Biochemist: The target is a TetR family transcriptional regulator from Eubacteriales.

Target sequence: MPEQLFYELDIDKRNRIIDAGLREFAEQSYNEASTNRIVKAAGIGKGSLFKYFKNKEDFYFYVLDSLIADLVEDVKDDISSLKGDIFDIIIGYAEIEFNWHMNNPDKYKLMKRAFIEDNSVMFQKTMDRYREAGNLMYYNLLKDADTVRLKPANDKLINVLKWIIEGYNNDFNKKIDAFADIDDMKKMYIKELKEYMEIIKKGIYK

Starting nanobody: DVQLVESGGGLVQPGGSLRLSCAASESLFYFYEIAWYRQGPGEQRELVAVIQFFGSTVYADSVKGRFTISRDNAKNMVYLLMSNLRPEDTAVYYCNRENRGPWGQGTQVTVSS

Computed backbone of the complex, before any changes:
């Protein structure tokens, strides 16, 4: 949580600090990220960052929080227009999020580094921090889904879908650099997601 | 853009209490941070309190221990419970998405004997 002093800065200065953090954490692992490079890029004094944030970890998570807030703000209208059963909504959401990542490559680079599985302690802290928000996101996304074609669903189904989508995204991101064309990458991403959803549909459609 | 509408202001005696409300036109699921600000007569707008989605809070030093910010995501509401009010708390109070969005009309709080 930032200190009161950070929230008292003008918006342009706050944004420069956040953007400097985003760029550094996108290009470097958490451990290799330099607060000295961040303050220089933001145009602030070396000690000023730690007047605003208790430590590098608090700043890192505020940058991630800000990144997620930008994603949510940019896509909320498209998400609220999604209709259909849980599979229709999941596929629609996946396409919306994919398009956002392609339109925001610097932010996407940090998203990959922060949320793609590795062995770091910081990756585990990141998963723990955002686990409840992720669960609530899936619940809110799916709570009004059309259930006419489904067997009775419960919270177990939502968790299974969440785990499969997270694992799929993790595995797909290992392939991402093999694509030369963004449109081909999107087609493959959606096509394979639909194939996994078809397997699950056979277990829960009437 | 989301609309945030402030309410609950009024005239109160020193030492009194008020609860301000911030109603969102959309689900608070989409808004990670929300803050209360205030602007006194002839003064700059200043931070009062911030609340994150999961309930972590920050308070201005001038209101710590007297004010409590809270959020009810299911009702799309953010609240500011103000206790032990002082004349210097007299201001127009605004809720806003931290770093974003236009300012609303605010709600007037007047602390006067």
């Amino acid at each position: 949580m930032p200190e009161q002093l950070f929230y008292e800065l003008d918006i342009d200065k706050r944004n420069r600090i956040i953007d400097a953090g985003l760029r550094e954490f996108a290009e470097q692992s958490y451990n290799e990220a330099s607060t000295n490079r961040i303050v220089k890029a933001a145009g602030i004094g070396k000690g000023s960052l730690f007047k605003y944030f208790k430590n590098k970890e608090d700043f890192y998570f505020y940058v991630l929080d800000s990144l997620i807030a930008d994603l949510v703000e940019d896509v909320k209208d498209d998400i609220s227009s999604l209709k259909g059963d849980i599979f229709d909504i999941i596929i629609g959401y996946a396409e919306i999020e994919f398009n956002w990542h392609m339109n925001n490559p610097d932010k996407y680079k940090l998203m990959k580094r922060a949320f793609i599985e590795d062995n770091s302690v910081m990756f585990q802290k990141t998963m723990d921090r955002y686990r409840e928000a992720g669960n609530l996101m899936y619940y809110n996304l799916l709570k009004d889904a059309d259930t006419v074609r489904l067997k009775p669903a419960n919270d177990k189904l939502i968790n299974v879908l969440k785990w499969i989508i997270e694992g799929y995204n993790n595995d797909f991101n290992k392939k991402i650099d093999a694509f030369a064309d963004i449109d081909d990458m999107k087609k493959m991403y959606i096509k394979e997601l639909k194939e996994y959803m078809e397997i699950i549909k056979k277990g829960i459609y009437k | 853009d989301v609309q945030l509408v402030e309410s609950g202001g009024g005239l109160v005696q020193p030492g009194g209490s008020l609860r301000l409300s911030c109603a969102a036109s959309e689900s608070l699921f989409y808004f990670y941070e929300i803050a209360w600000y205030r602007q006194g007569p002839g003064e700059q707008r200043e931070l009062v309190a911030v609340i994150q989605f999961f309930g972590s809070t920050v308070y201005a030093d001038s209101v710590k221990g007297r004010f409590t910010i809270s959020r009810d995501n299911a009702k799309n509401m953010v609240y500011l419970l103000m206790s032990n009010l002082r004349p210097e708390d007299t201001a127009v109070y605004y809720c806003n998405r931290e770093n974003r969005g236009p300012w609303g009309q605010g709600t007037q709080v007047t602390v006067s004997s």

Structural biologist: Every structure and binding effect here is computed, not measured.

Biochemist: Numbering sequentially along each chain, the first mutant has L28F and Y32F in CDR1. L28 has no steady contact, and Y32 rests on the target's D65 and A69. Do these edits strengthen binding?

Structural biologist: Yes, predicted binding strengthens, and this becomes the reference. F28 reaches the target's V72 and I79, while F32 covers A69, V72 and E73. The binder's F31 also settles onto target I68 and V72, and its Y30 moves to L136. The rings probably bury a hydrophobic patch, though neither edit can be credited alone.

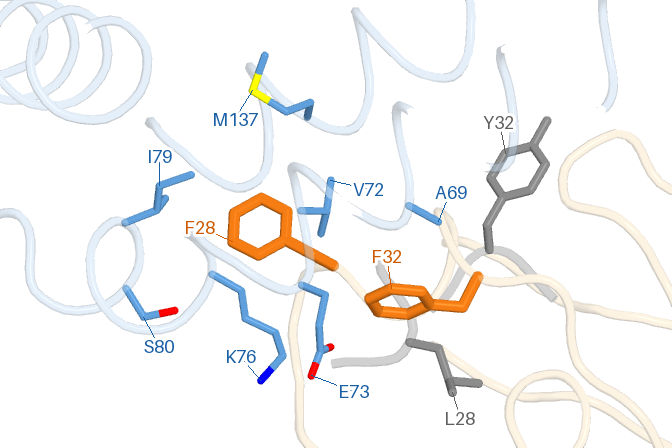
L28F and Y32F near target A69, V72, E73 and I79, with old side chains gray, new ones orange and target residues blue. Only one of the repeated predictions is pictured each time, with dashes for its possible hydrogen bonds; the text follows the consensus of the predictions, so the two can differ.

Biochemist: In CDR2, Y59 only grazes the target's Q4. Is the binder worse after Y59F?

Structural biologist: No, it should bind about the same, so the reference stays. F59 is just as peripheral, and the hydroxyl seems dispensable.

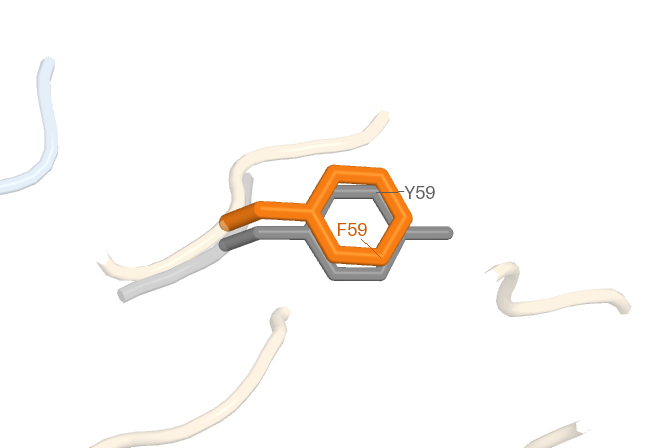
Y59F, with no target residue near enough to draw.

Biochemist: F32 covers the target's A69, V72 and E73, and Q52 in CDR2 touches its M1. Can I order F32H with Q52W without losing binding?

Structural biologist: No, predicted binding drops sharply. H32 hydrogen-bonds to E73 but leaves A69 and V72, while W52 extends to the target's Y62 and D65. Lost hydrophobic cover or crowding by tryptophan could be responsible.

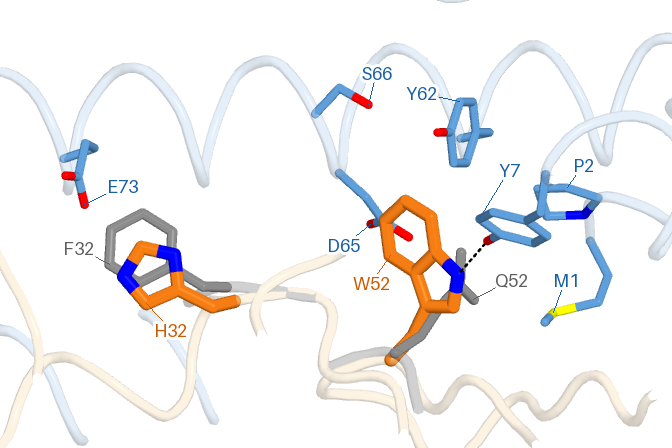
F32H and Q52W near target M1, Y62, D65 and E73.

Biochemist: E98 in CDR3 lies against the target's Y7 and forms a salt bridge with R14. Does E98D enhance affinity?

Structural biologist: No, computed affinity is comparable. The shorter acid keeps the salt bridge and gives up Y7, apparently at little cost.

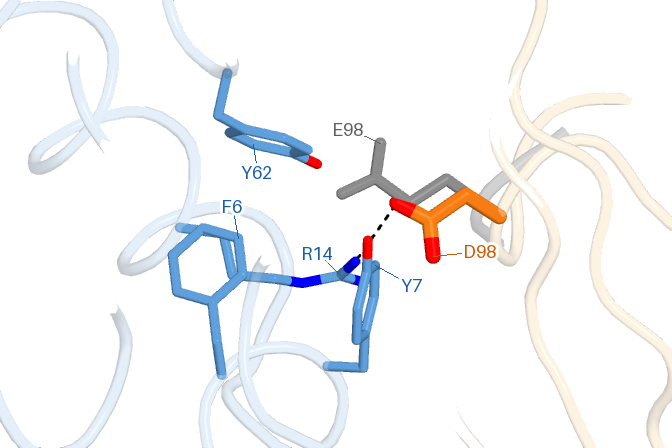
E98D near target Y7, R14 and Y62.

Biochemist: E33 in CDR1 packs against and hydrogen-bonds to the target's Y7 and Y62. After E33F, how well does the binder bind?

Structural biologist: About as well as before, in the model. F33 lies on Y62 and D65, and the binder's E98 picks up a hydrogen bond to Y7. These may offset the lost bonds.

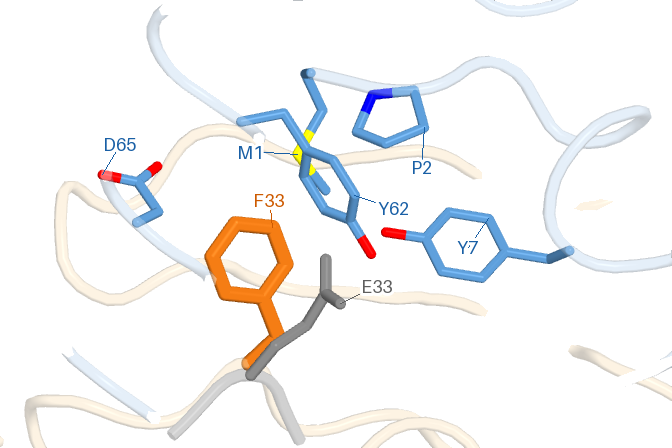
E33F near target Y7, Y62 and D65.

Biochemist: Y30 touches the target's L136 and N140, hydrogen-bonding to N140 and the M137 backbone. What happens with Y30F?

Structural biologist: Predicted binding is roughly unchanged. F30 keeps the packing without those bonds, so they probably add little, perhaps because water is an equally good partner.

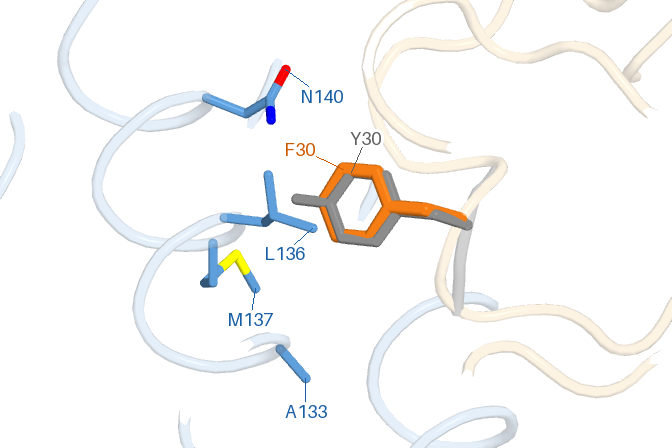
Y30F near target L136, M137 and N140.

Biochemist: F31 sits among the target's I68, V72, A133 and M137. Does F31W strengthen binding?

Structural biologist: No, it is expected to stay about the same. W31 meets the same residues, suggesting that the patch accepts a larger ring without rewarding it.

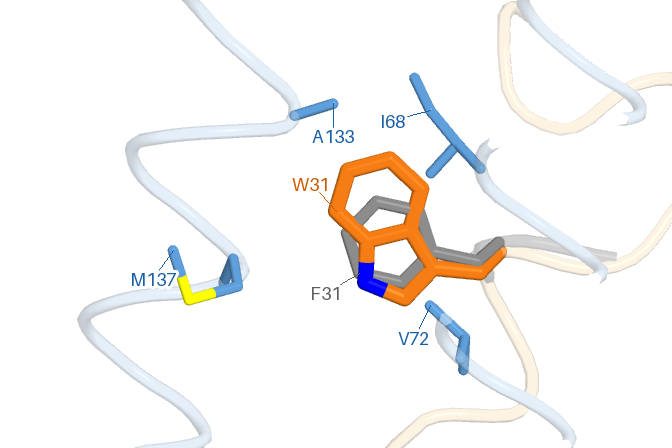
F31W near target I68, V72, A133 and M137.

Biochemist: Y30 lies on the target's L136 and N140, and R100 in CDR3 forms a salt bridge with its D70. Is the binder worse after Y30S with R100N?

Structural biologist: No, it is predicted to bind similarly. S30 hardly reaches the target, and N100 trades the salt bridge for contact with target I11. Neither the ring nor the charge looks essential.

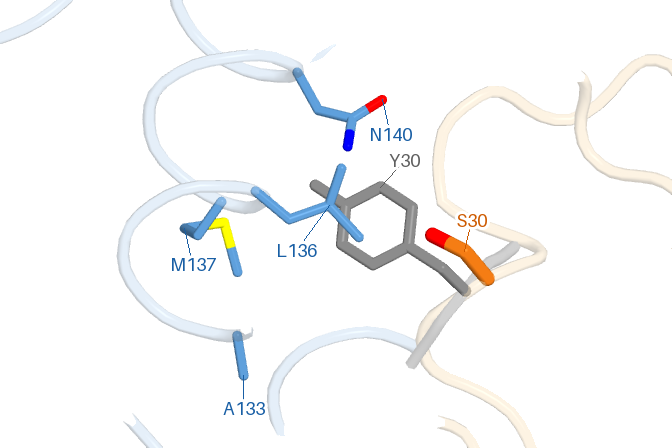
Y30S near target L136 and N140.

Biochemist: Y30 still meets the target's L136 and N140, and E98 its Y7 and R14. Can I order Y30D with E98Y without losing binding?

Structural biologist: Yes, predicted binding holds steady, though the reference stays. D30 retains only L136. Y98 lies against Y7 and R14 and hydrogen-bonds to the arginine, which may substitute for the salt bridge.

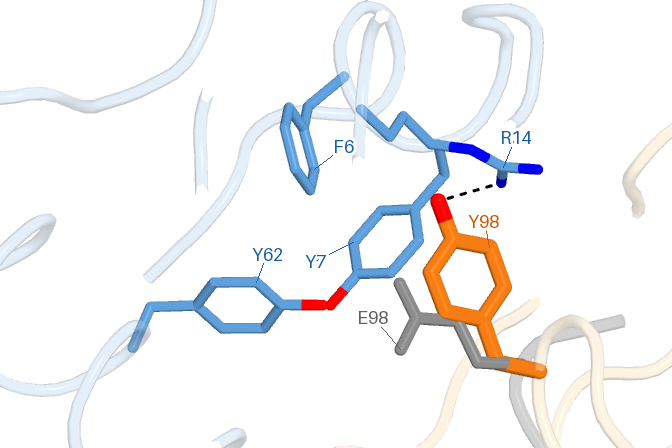
E98Y near target Y7, R14 and Y62.

Biochemist: V50 in CDR2 rests against the target's M1 and Y7. Does V50R enhance affinity?

Structural biologist: No, computed affinity is greatly diminished. R50 keeps Y7 but loses M1, and the binder's E33 stops packing against target Y62. A long, charged side chain probably fits poorly in this nonpolar spot, where it gains no salt bridge.

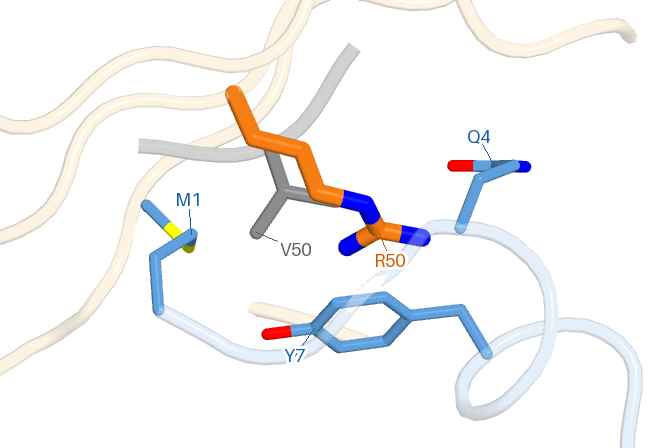
V50R near target M1, Q4 and Y7.

Biochemist: Q52 touches the target's M1. After Q52N, how well does the binder bind?

Structural biologist: Better than before, by prediction, so this becomes the reference. N52 still touches M1. Elsewhere, the binder's R100 gains target I11 and its L47 loses Y7. The shorter amide may fit more easily, but the contacts don't explain the gain.

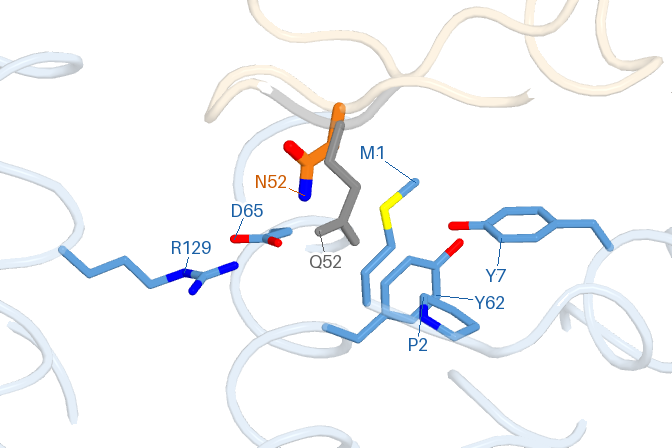
Q52N near target M1, Y62 and D65.

Biochemist: Y30 packs against the target's L136 and N140, and N99 in CDR3 brushes its R14. What happens with Y30H and N99G?

Structural biologist: Little changes in predicted binding. H30 hydrogen-bonds to the target's A133 backbone and lies on A133, L136 and M137, while G99 only skims I11. The binder's S27 now bonds to N140 through backbone. It looks like an even exchange, and we keep the reference.

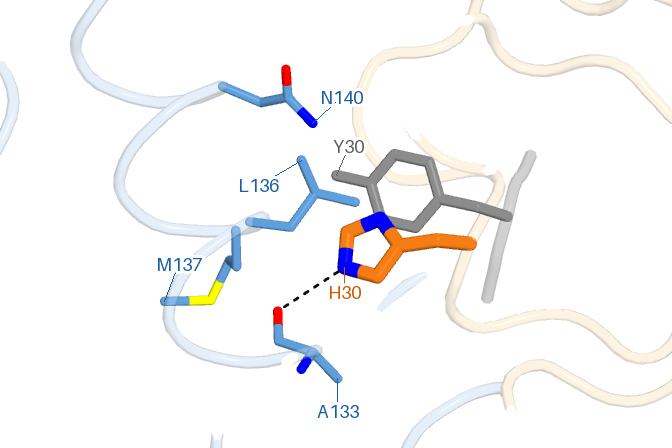
Y30H near target A133, L136, M137 and N140.

Biochemist: E98 holds the target's R14 by a salt bridge and a backbone hydrogen bond. Does E98V strengthen binding?

Structural biologist: No, modelled binding stays about the same. V98 keeps the backbone bond and leans on target Y7. With aspartate and tyrosine also tolerated, the charge seems optional.

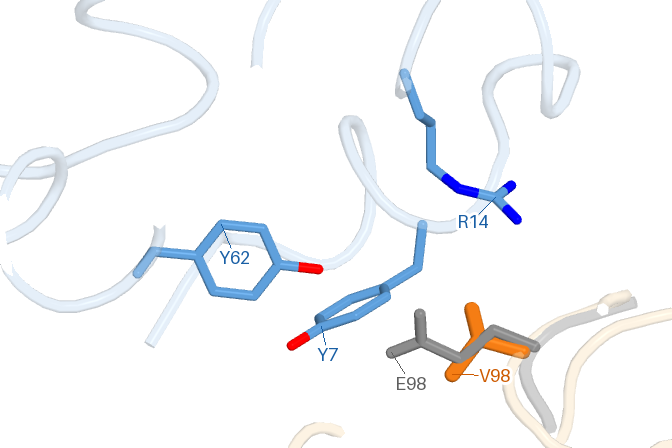
E98V near target Y7 and R14.

Biochemist: F32 covers the target's A69, V72 and E73, E33 bonds to Y7 and Y62, and Y59 grazes Q4. Is the binder worse after F32Y, E33F and Y59L?

Structural biologist: No, it should bind about the same. Y32 hydrogen-bonds to E73 while still covering A69 and V72, unlike the earlier histidine. F33 meets the target's M1, Y62 and D65, and L59 stays marginal. The binder's E98 takes over bonding to Y7 and Y62, which may compensate.

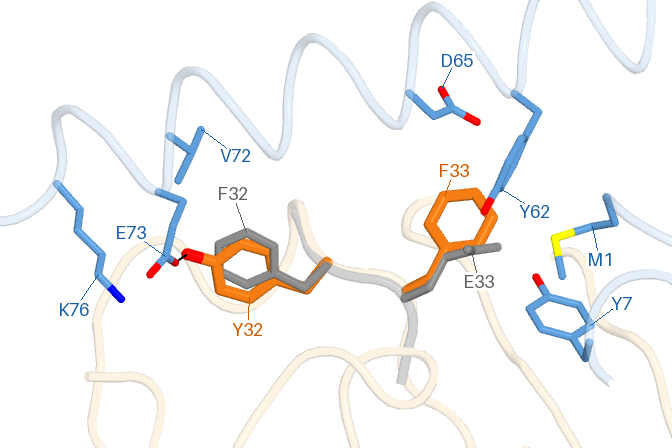
F32Y and E33F near target Y62, D65, V72 and E73.

Biochemist: Y30 meets the target's L136 and N140. In CDR2, F53 lies on its A133 and L136, and F54 on R129 and Y130. Can I order Y30H, F53L and F54V without losing binding?

Structural biologist: Yes, binding is predicted to improve, and this becomes the reference. H30 again bonds to the A133 backbone and covers A133, L136 and M137. L53 shifts to the target's D65 and Y130, and V54 keeps R129. Y30H brought no gain alongside N99G, so the smaller CDR2 side chains may help, perhaps by leaving histidine room, but no edit is isolated.

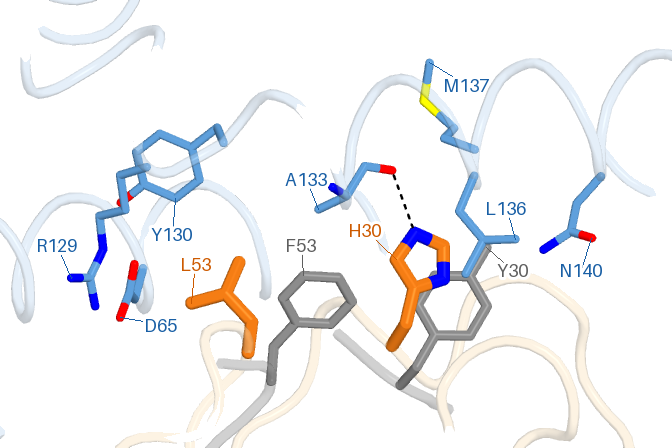
Y30H and F53L near target D65, Y130, A133 and L136.

Biochemist: H30 lies on the target's A133, L136 and M137, F31 on I68, V72, A133 and M137, and F32 on A69 and V72. Do H30S, F31I and F32A together enhance affinity?

Structural biologist: No, computed affinity is diminished. S30 keeps the backbone bond, but both it and I31 lose M137, and A32 has no lasting contact. The binder's E26 also loses its salt bridge to target K76. Serine was tolerated at 30 earlier, so removing the rings at 31 and 32 is the likelier cause.

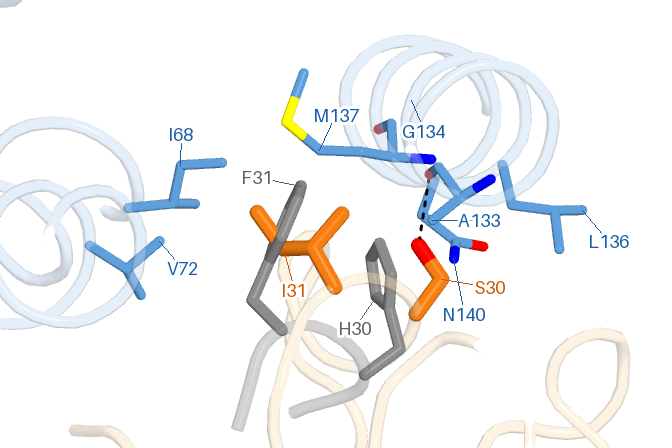
H30S and F31I near target I68, V72, A133 and M137.

Biochemist: F28 touches the target's V72, I79 and M137, and V58 in CDR2 its M1, E3, Q4 and Y7. After F28Q with V58K, how well does the binder bind?

Structural biologist: About as well as the reference, in the model. Q28 keeps only M137, adding a hydrogen bond to its backbone. K58 leaves Q4 and Y7 but forms a salt bridge with E3. These polar contacts may repay the lost packing.

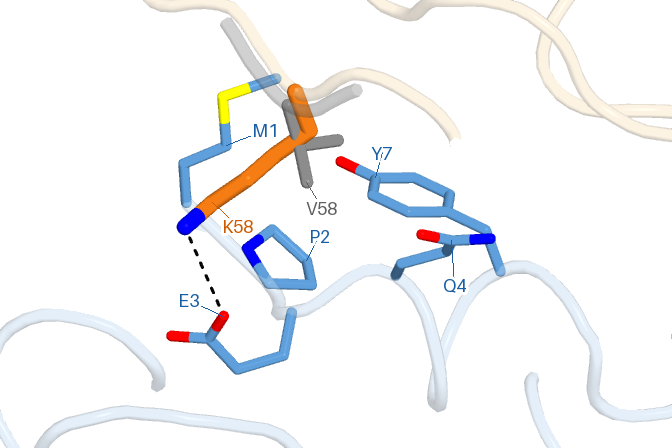
V58K near target M1, E3, Q4 and Y7.

Biochemist: F28 again sits on the target's V72, I79 and M137, L53 on D65 and Y130, and V58 along its N-terminus. What happens with F28E, L53D and V58A?

Structural biologist: Predicted binding gets far weaker. The binder can't be placed reliably, so there are no contacts to interpret. All three edits remove hydrophobic surface, and D53 might be repelled by D65, but that is conjecture.

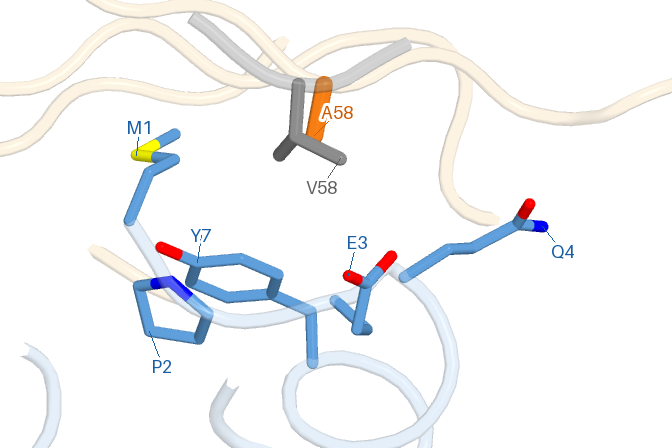
V58A near target M1, E3, Q4 and Y7.

Biochemist: Which design comes out best overall?

Structural biologist: The one carrying L28F, Y30H, Y32F, Q52N, F53L and F54V. It has a confidently modelled interface and is predicted to bind far better than the start.

Its sequence: DVQLVESGGGLVQPGGSLRLSCAASESFFHFFEIAWYRQGPGEQRELVAVINLVGSTVYADSVKGRFTISRDNAKNMVYLLMSNLRPEDTAVYYCNRENRGPWGQGTQVTVSS

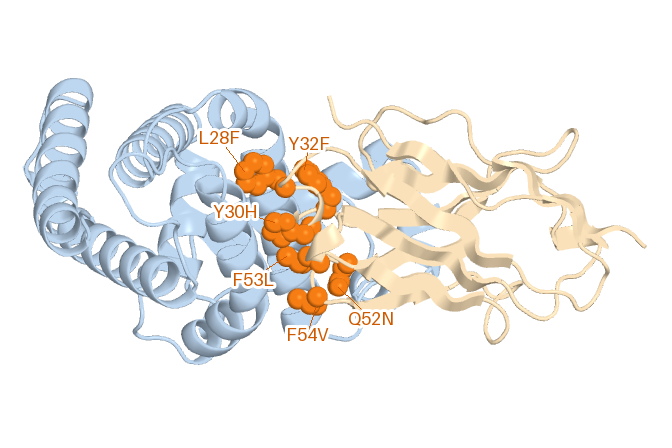
The final complex, with the target pale blue, the binder pale orange and side chains that differ from the start as orange spheres.

Biochemist: What does this target want from a binder?

Structural biologist: The predictions favor hydrophobic cover from CDR1 over the target's I68, A69, V72, I79, A133 and M137. That means aromatic rings at binder positions 31 and 32, with phenylalanine at 28 in the best design, although glutamine there was tolerated alongside V58K.

In CDR2 they favor modest side chains: valine at 50 against the target's M1 and Y7, asparagine at 52, and leucine and valine at 53 and 54, the last two supported only together with H30.

Binder positions 30, 33, 59 and 98 are forgiving, and the salt bridges to the target's R14 and D70 look replaceable. The predictions disfavor arginine at 50, histidine at 32 paired with tryptophan at 52, shrinking 30 to 32 together, and acids at 28 and 53 combined with alanine at 58.